User: The target is an EF-hand domain-containing protein.

Target sequence: MSSVNRKLIQALAETISKQVKHFNKTEVECLIRGFNYLVEQNISKNTAGGLDRGRFRSILHDMFGMTDYMIMDGVFRTFDKDNDGSVSVKEWIEGLSVFLRGTLEEKIKCKLSTLLPDSYT

Starting binder: QESSAFLSPRARYIALTLPVLDRIAAAVELFIEYARKAREGDDDDDDDNEDEDTGRALEYAFRAVRQ

Folding the sequences together gives this model.
Amino acid sequence: MSSVNRKLIQALAETISKQVKHFNKTEVECLIRGFNYLVEQNISKNTAGGLDRGRFRSILHDMFGMTDYMIMDGVFRTFDKDNDGSVSVKEWIEGLSVFLRGTLEEKIKCKLSTLLPDSYT
Amino acid sequence: QESSAFLSPRARYIALTLPVLDRIAAAVELFIEYARKAREGDDDDDDDNEDEDTGRALEYAFRAVRQ
Repeated sequence: MSSVNRKLIQALAETISKQVKHFNKTEVECLIRGFNYLVEQNISKNTAGGLDRGRFRSILHDMFGMTDYMIMDGVFRTFDKDNDGSVSVKEWIEGLSVFLRGTLEEKIKCKLSTLLPDSYT
Repeated sequence: QESSAFLSPRARYIALTLPVLDRIAAAVELFIEYARKAREGDDDDDDDNEDEDTGRALEYAFRAVRQ
């Protein structure tokens, strides 16, 4: 029984659901719990914790069989909008909101905010 | 698609990452669906096993997409 953890998640979900457009509070609760599971439940009850690039790569490798670091880092950058090297639970949920349920216009704006490298030409 | 031989590095980068994002999206949709069903069971649904339900829902969703 984790009533304190449940209360913290519900409060965080209230906050995040007001900041993202395409998930209601109940869905955000589920996403927060899923995010905590991905971080391996090492997150304290009062922190959102983050997925650094290494953990994100491990998830993609272990869960989806990815082996191409360039692609894995590209996916990571889609979520890590501030390019600070860590995907917070808010960034995770916000990116999912746009990618899962966003309009094409919203998805394009999300990609622009990831600052994709243009220097390969 | 535009002449793929001349796709910009940015367009190639996007084209390579979108399928992975789509797989993540499919897994998350399944996860949300499972979690919503567990919550909608019989009204004043209990929250007693949410942590265990979360782990099971994620494993189900990831296995379903990994194929």

Advisor: All structures and outcomes here are computed predictions, not measurements.

User: What do the binder swaps E59Y and R66T do?

Advisor: The variant ranks level with the start, which remains the current lead. Position 66 trades a hydrogen bond to the target's D62 backbone for packing against its F64, while binder Y59 finds no steady partner.

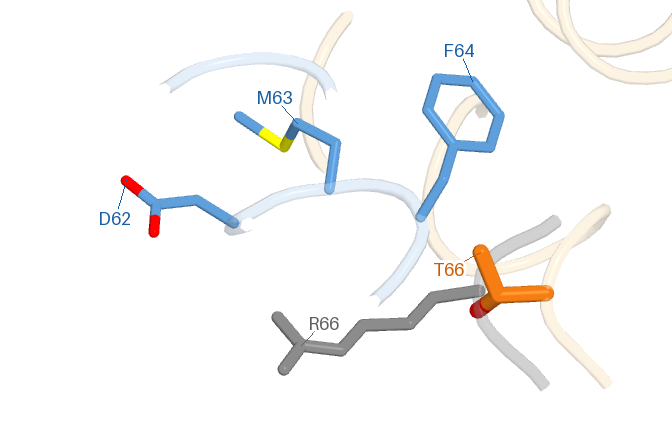
R66T near target D62, M63 and F64, with the old side chain gray, the new one orange and target residues blue. Only one of the repeated predictions is pictured each time, with dashes for its possible hydrogen bonds; the text follows the consensus of the predictions, so the two can differ.

User: What about V28K, E50L and V65L?

Advisor: This ranks far lower and cannot be placed reliably. Binder V28 rests against target L96 and L100 in the current lead, so burying a charged lysine there is a plausible cause, though the swaps are not separated.

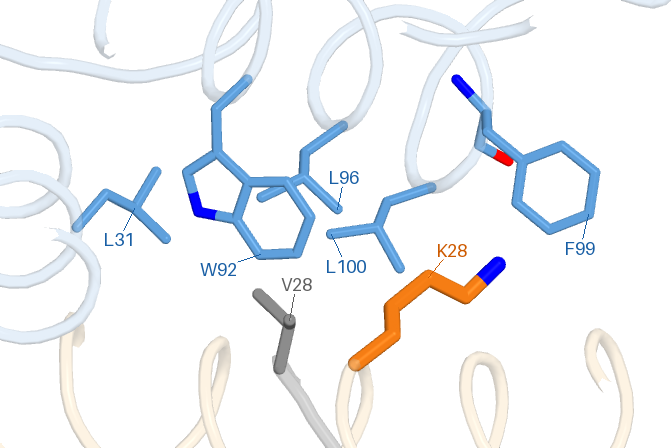
V28K laid onto the earlier pose, near target L31, W92, L96 and L100.

User: And F31N with V65F?

Advisor: The pair ranks lower, with an uncertain pose. Binder F31 covers target C30 and G34, a patch that small, polar asparagine probably suits poorly. Extra bulk at 65, beside target F64, could also matter.

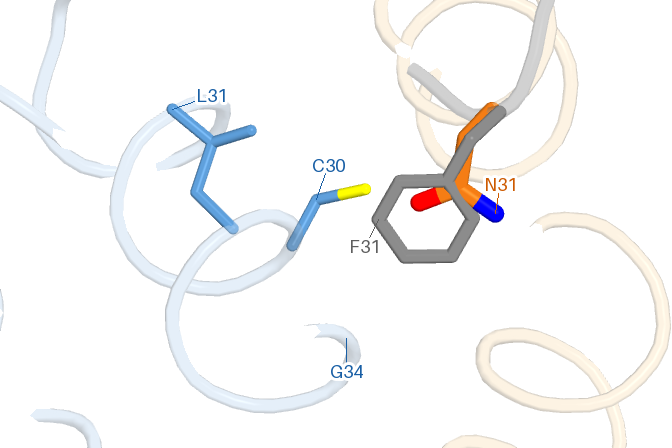
F31N beside target C30, L31 and G34.

User: How do R23L and E50Q fare?

Advisor: The ranking hardly moves. Leucine leans on target F64 as arginine does. Glutamine gives up the salt bridge to target R33, suggesting that this charge pair is dispensable.

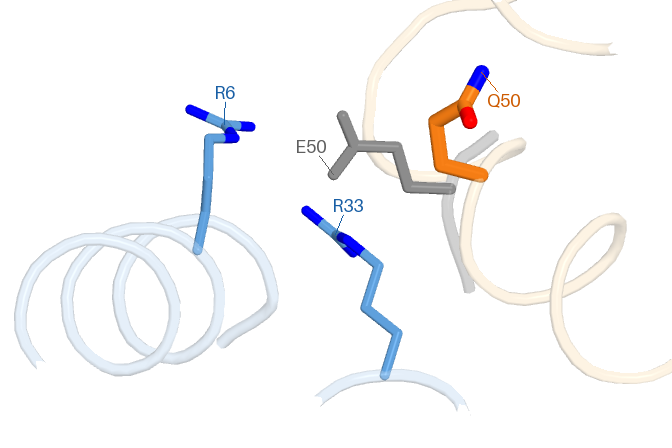
E50Q with target R6 and R33.

User: What happens with L21Y and F62M?

Advisor: They rank about even with the current lead. Tyrosine keeps target V75 and F99, hydrogen-bonds to T78 and reaches K111, but loses F79, so gains may offset losses. Methionine takes over phenylalanine's packing against target M63 and F64.

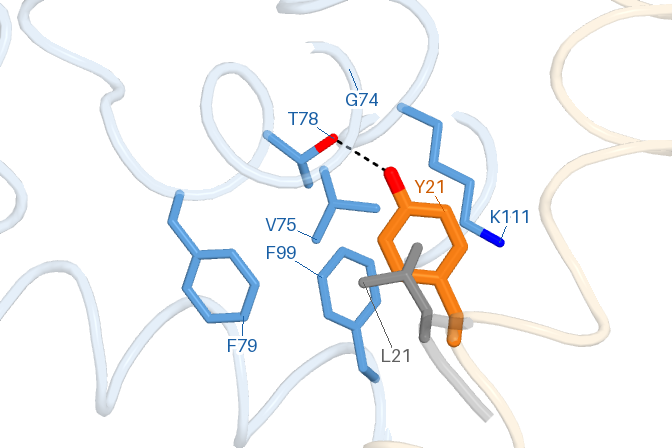
L21Y among target V75, T78, F79, F99 and K111.

User: What about T17V with G55A?

Advisor: This variant ranks higher and becomes the current lead. Valine loses threonine's hydrogen bond to target K111 but keeps target I71, G74 and V75 and adds L115, a largely nonpolar setting that likely favors it. Alanine settles against target Y37, which glycine only grazes, and may also steady the binder's second helix. Either swap could be responsible.

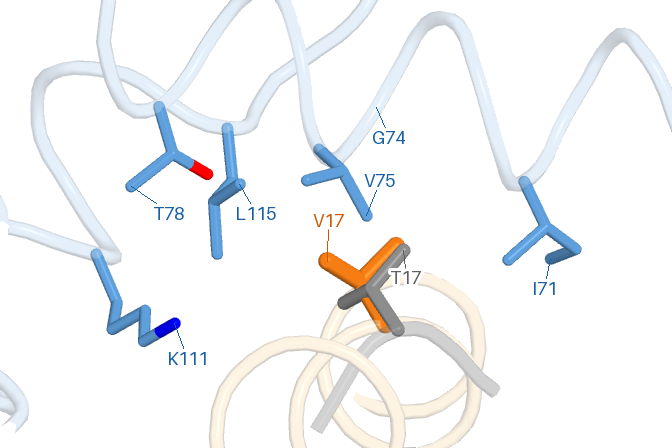
T17V among target I71, G74, V75, K111 and L115.

User: On that background, what do V17W, R23I and F62I do?

Advisor: The rank is about the same, so they are not kept. Of valine's target partners, tryptophan retains only I71, and binder Y13 loses its backbone hydrogen bonds. Binder I23 just brushes target F64, while I62 preserves the existing packing. New contacts, including binder I14 with target L112, may compensate.

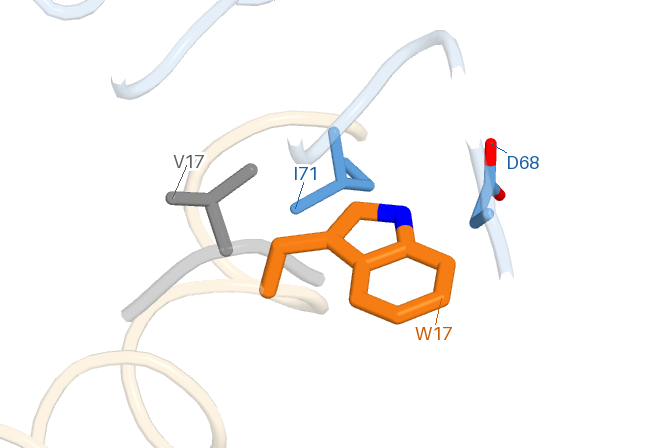
V17W near target D68 and I71, with the old binder laid onto the new pose.

User: And Y13H with D47E?

Advisor: It ranks neither higher nor lower. Histidine hydrogen-bonds to target R77, replacing tyrosine's bonds to the target backbone at M70 and G74. Glutamate preserves the salt bridge to target R6 and also touches S2.

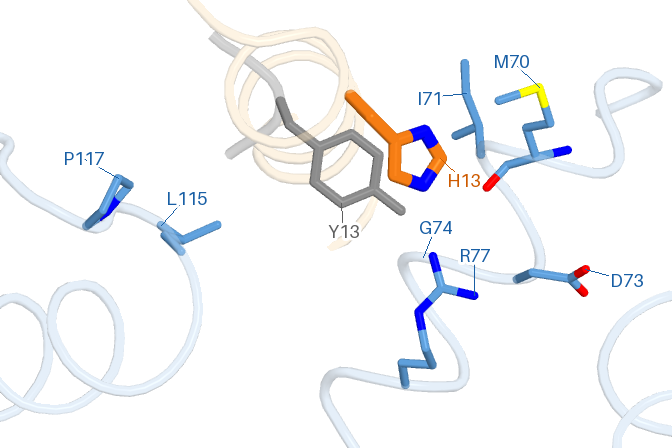
Y13H near target M70, I71, G74 and R77.

User: What if D47E comes with D45L?

Advisor: The ranking holds steady. Position 45 lies in the binder's loop, with no lasting target contact as either residue, and either acid at 47 pairs with target R6.

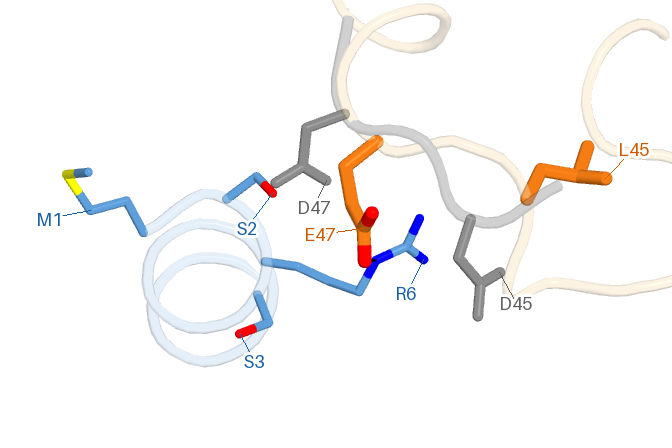
D47E and D45L with target M1, S2, S3 and R6.

User: How about I32R and E59I?

Advisor: Together they rank far lower, leaving no trustworthy pose. Binder I32 sits against target E27 and L31, whereas binder E59 has no steady partner. That points tentatively to arginine, whose long, charged side chain may not fit where compact isoleucine does.

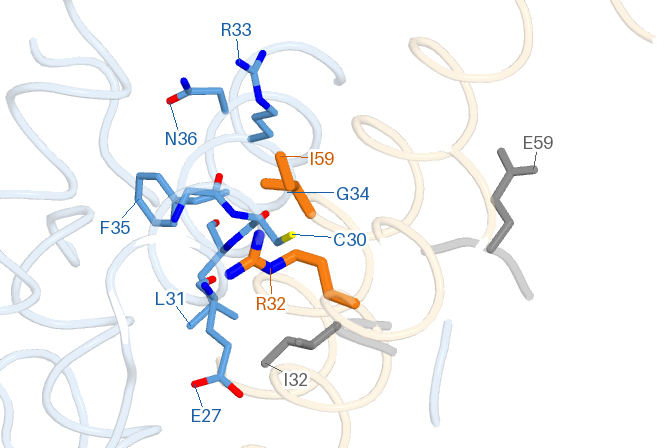
I32R and E59I laid onto the earlier pose, with target E27, C30, L31 and G34.

User: What do L18W and D47I give?

Advisor: There is no real change in rank. Tryptophan extends leucine's contact with target K111 to L104, K107 and I108. Isoleucine touches target S3 and R6 but cannot form the salt bridge, so the effects may cancel.

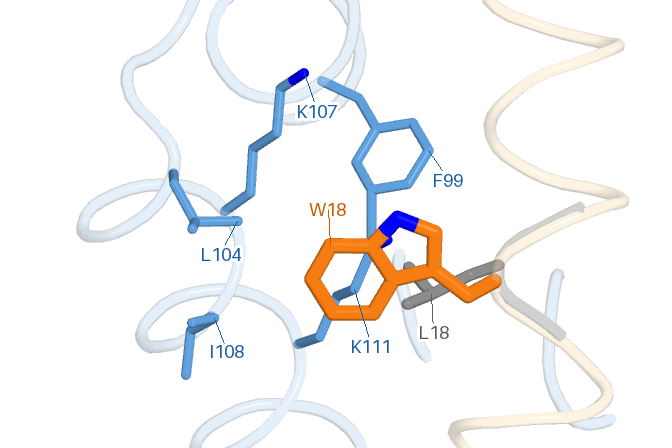
L18W beside target L104, K107, I108 and K111.

User: And A35S, R36K and E50N?

Advisor: This variant roughly ties with the current lead. Serine stays against target C30, and lysine gains a salt bridge to target E27, while asparagine forfeits the one to target R33.

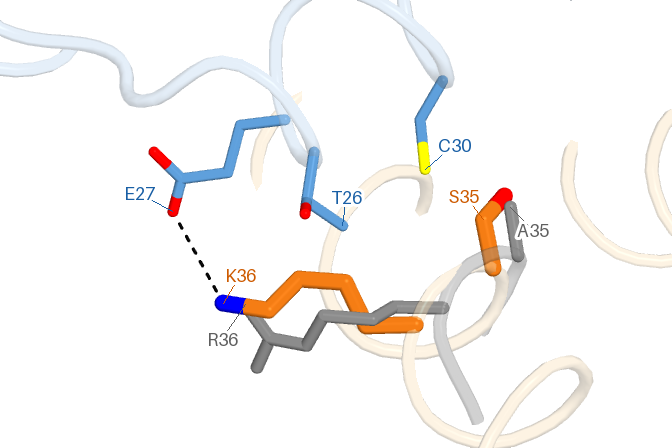
R36K and A35S near target T26, E27 and C30.

User: What about R10M with R23K?

Advisor: Their rank is essentially unchanged. Position 10 moves from target L116 to L112, and lysine lies against target F64 much as arginine does, presumably through its nonpolar stem.

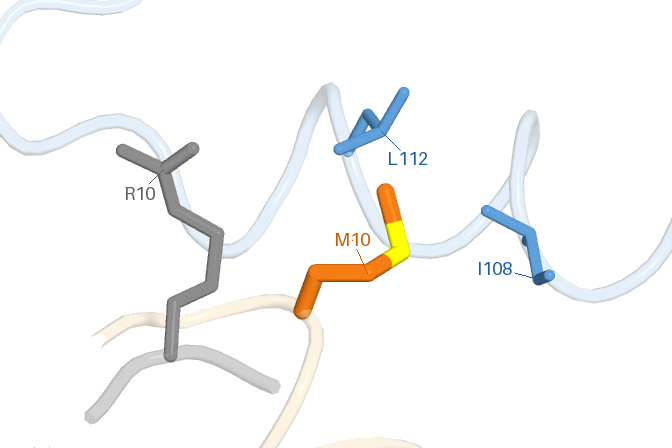
R10M near target I108 and L112, with the old binder laid onto the new pose.

User: How do Y13H and R66A fare?

Advisor: They rank on a par with the current lead. Both positions lose hydrogen bonds to the target backbone, 13 at M70 and G74, and 66 at D62 and M63, along with most of their packing. The contacts do not explain why this costs so little.

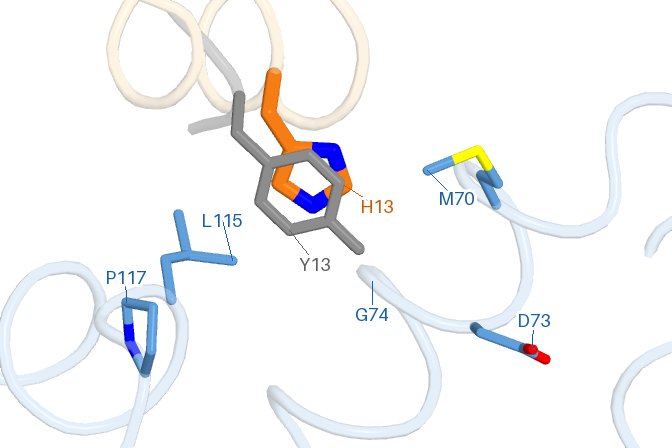
Y13H with target M70, G74 and L115.

User: And R23K together with D47E?

Advisor: The ranking stays put. Lysine maintains contact with target F64, while glutamate exchanges the salt bridge to target R6 for hydrogen bonds to target S2 and the S3 backbone.

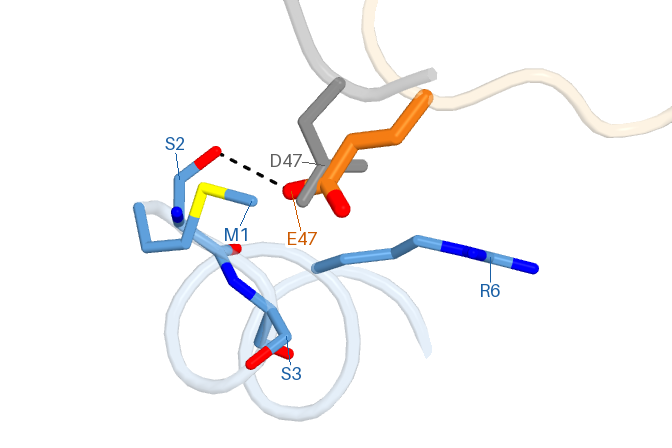
D47E beside target S2, S3 and R6.

User: What happens with D51L and A55Y?

Advisor: This ranks lower and is dropped. Position 51 has no steady target contact before or after. Tyrosine still meets target Y37, but binder L58 loses target L38, so the larger ring may hold the second helix away. Leaving a leucine exposed at 51 could also contribute.

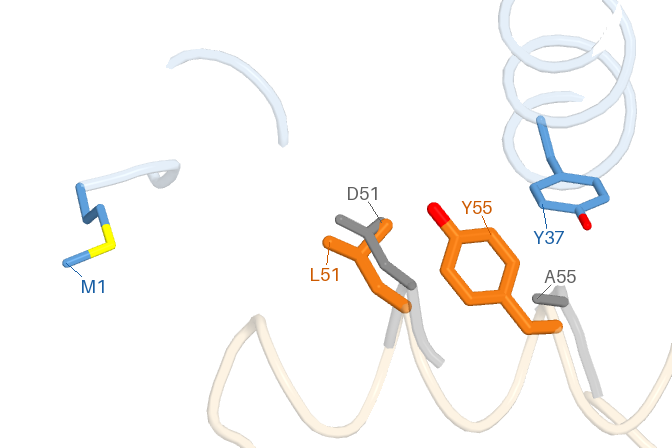
A55Y and D51L with target M1 and Y37.

User: What about I14W and A25L?

Advisor: The variant ranks far higher and takes over as the current lead. Where isoleucine touches target L115, tryptophan lies against target T78, K111 and T114 and hydrogen-bonds to the K111 backbone. Leucine adds target F99 to alanine's contact with L100. Binder R10 also gains hydrogen bonds to the target backbone at K111 and L112, although binder Y13 loses target M70. Both larger side chains plausibly fill unused space along the first helix, and neither can take sole credit.

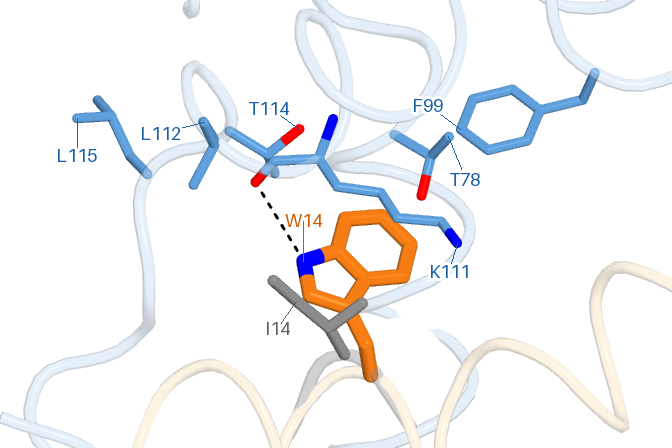
I14W among target T78, K111, T114 and L115.

User: From there, what do E29K, D47E and E50L do?

Advisor: They rank higher, and all are kept. Binder position 29 still rests on target L100. Leucine at 50 keeps the packing against target R33 without the salt bridge, and binder E47 and D51 now pair with that arginine, position 47 giving up its bridge to target R6. This rearrangement may help, but D47E brings no gain in earlier combinations, and E29K could contribute too.

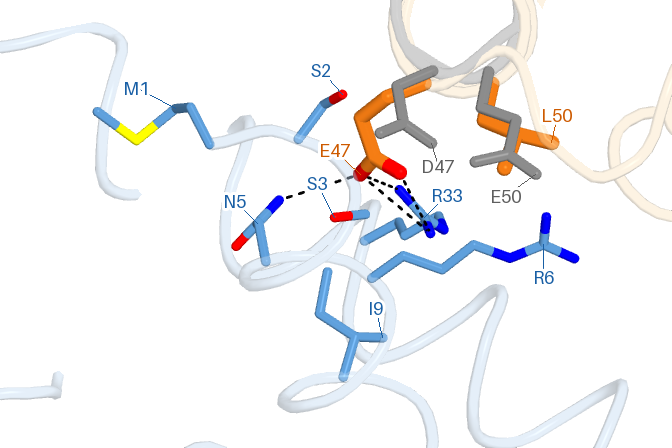
D47E and E50L near target S2, R6 and R33.

User: Which design is best overall?

Advisor: This last variant, which ranks far higher than the start and carries I14W, T17V, A25L, E29K, D47E, E50L and G55A.

Final binder: QESSAFLSPRARYWALVLPVLDRILAAVKLFIEYARKAREGDDDDDEDNLDEDTARALEYAFRAVRQ

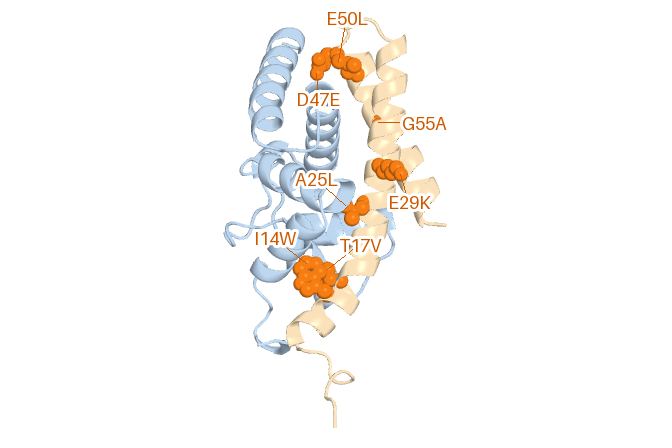
The final complex, with the target pale blue, the binder pale orange and side chains that differ from the start as orange spheres.

User: What does this target want from a binder?

Advisor: The predictions favor a long nonpolar face on the first helix. Binder V17, V20, L21 and I24 cover the target surface around F64, V75 and F79. Binder L25 and V28 meet target L96, F99 and L100, while binder F31 and I32 sit around target L31. The largest gain comes with tryptophan at 14 and leucine at 25 together.

On the second helix, they favor small A55 against target Y37, nonpolar side chains at 58 and 62, and acids at 47 and 51 flanking L50 near target R33. Binder positions 13, 23, 45 and 66 appear tolerant.

They argue against positive charge at 28 or 32, a small polar residue at 31, and a bulky ring at 55 combined with leucine at 51, though each warning is inferred from swaps made together.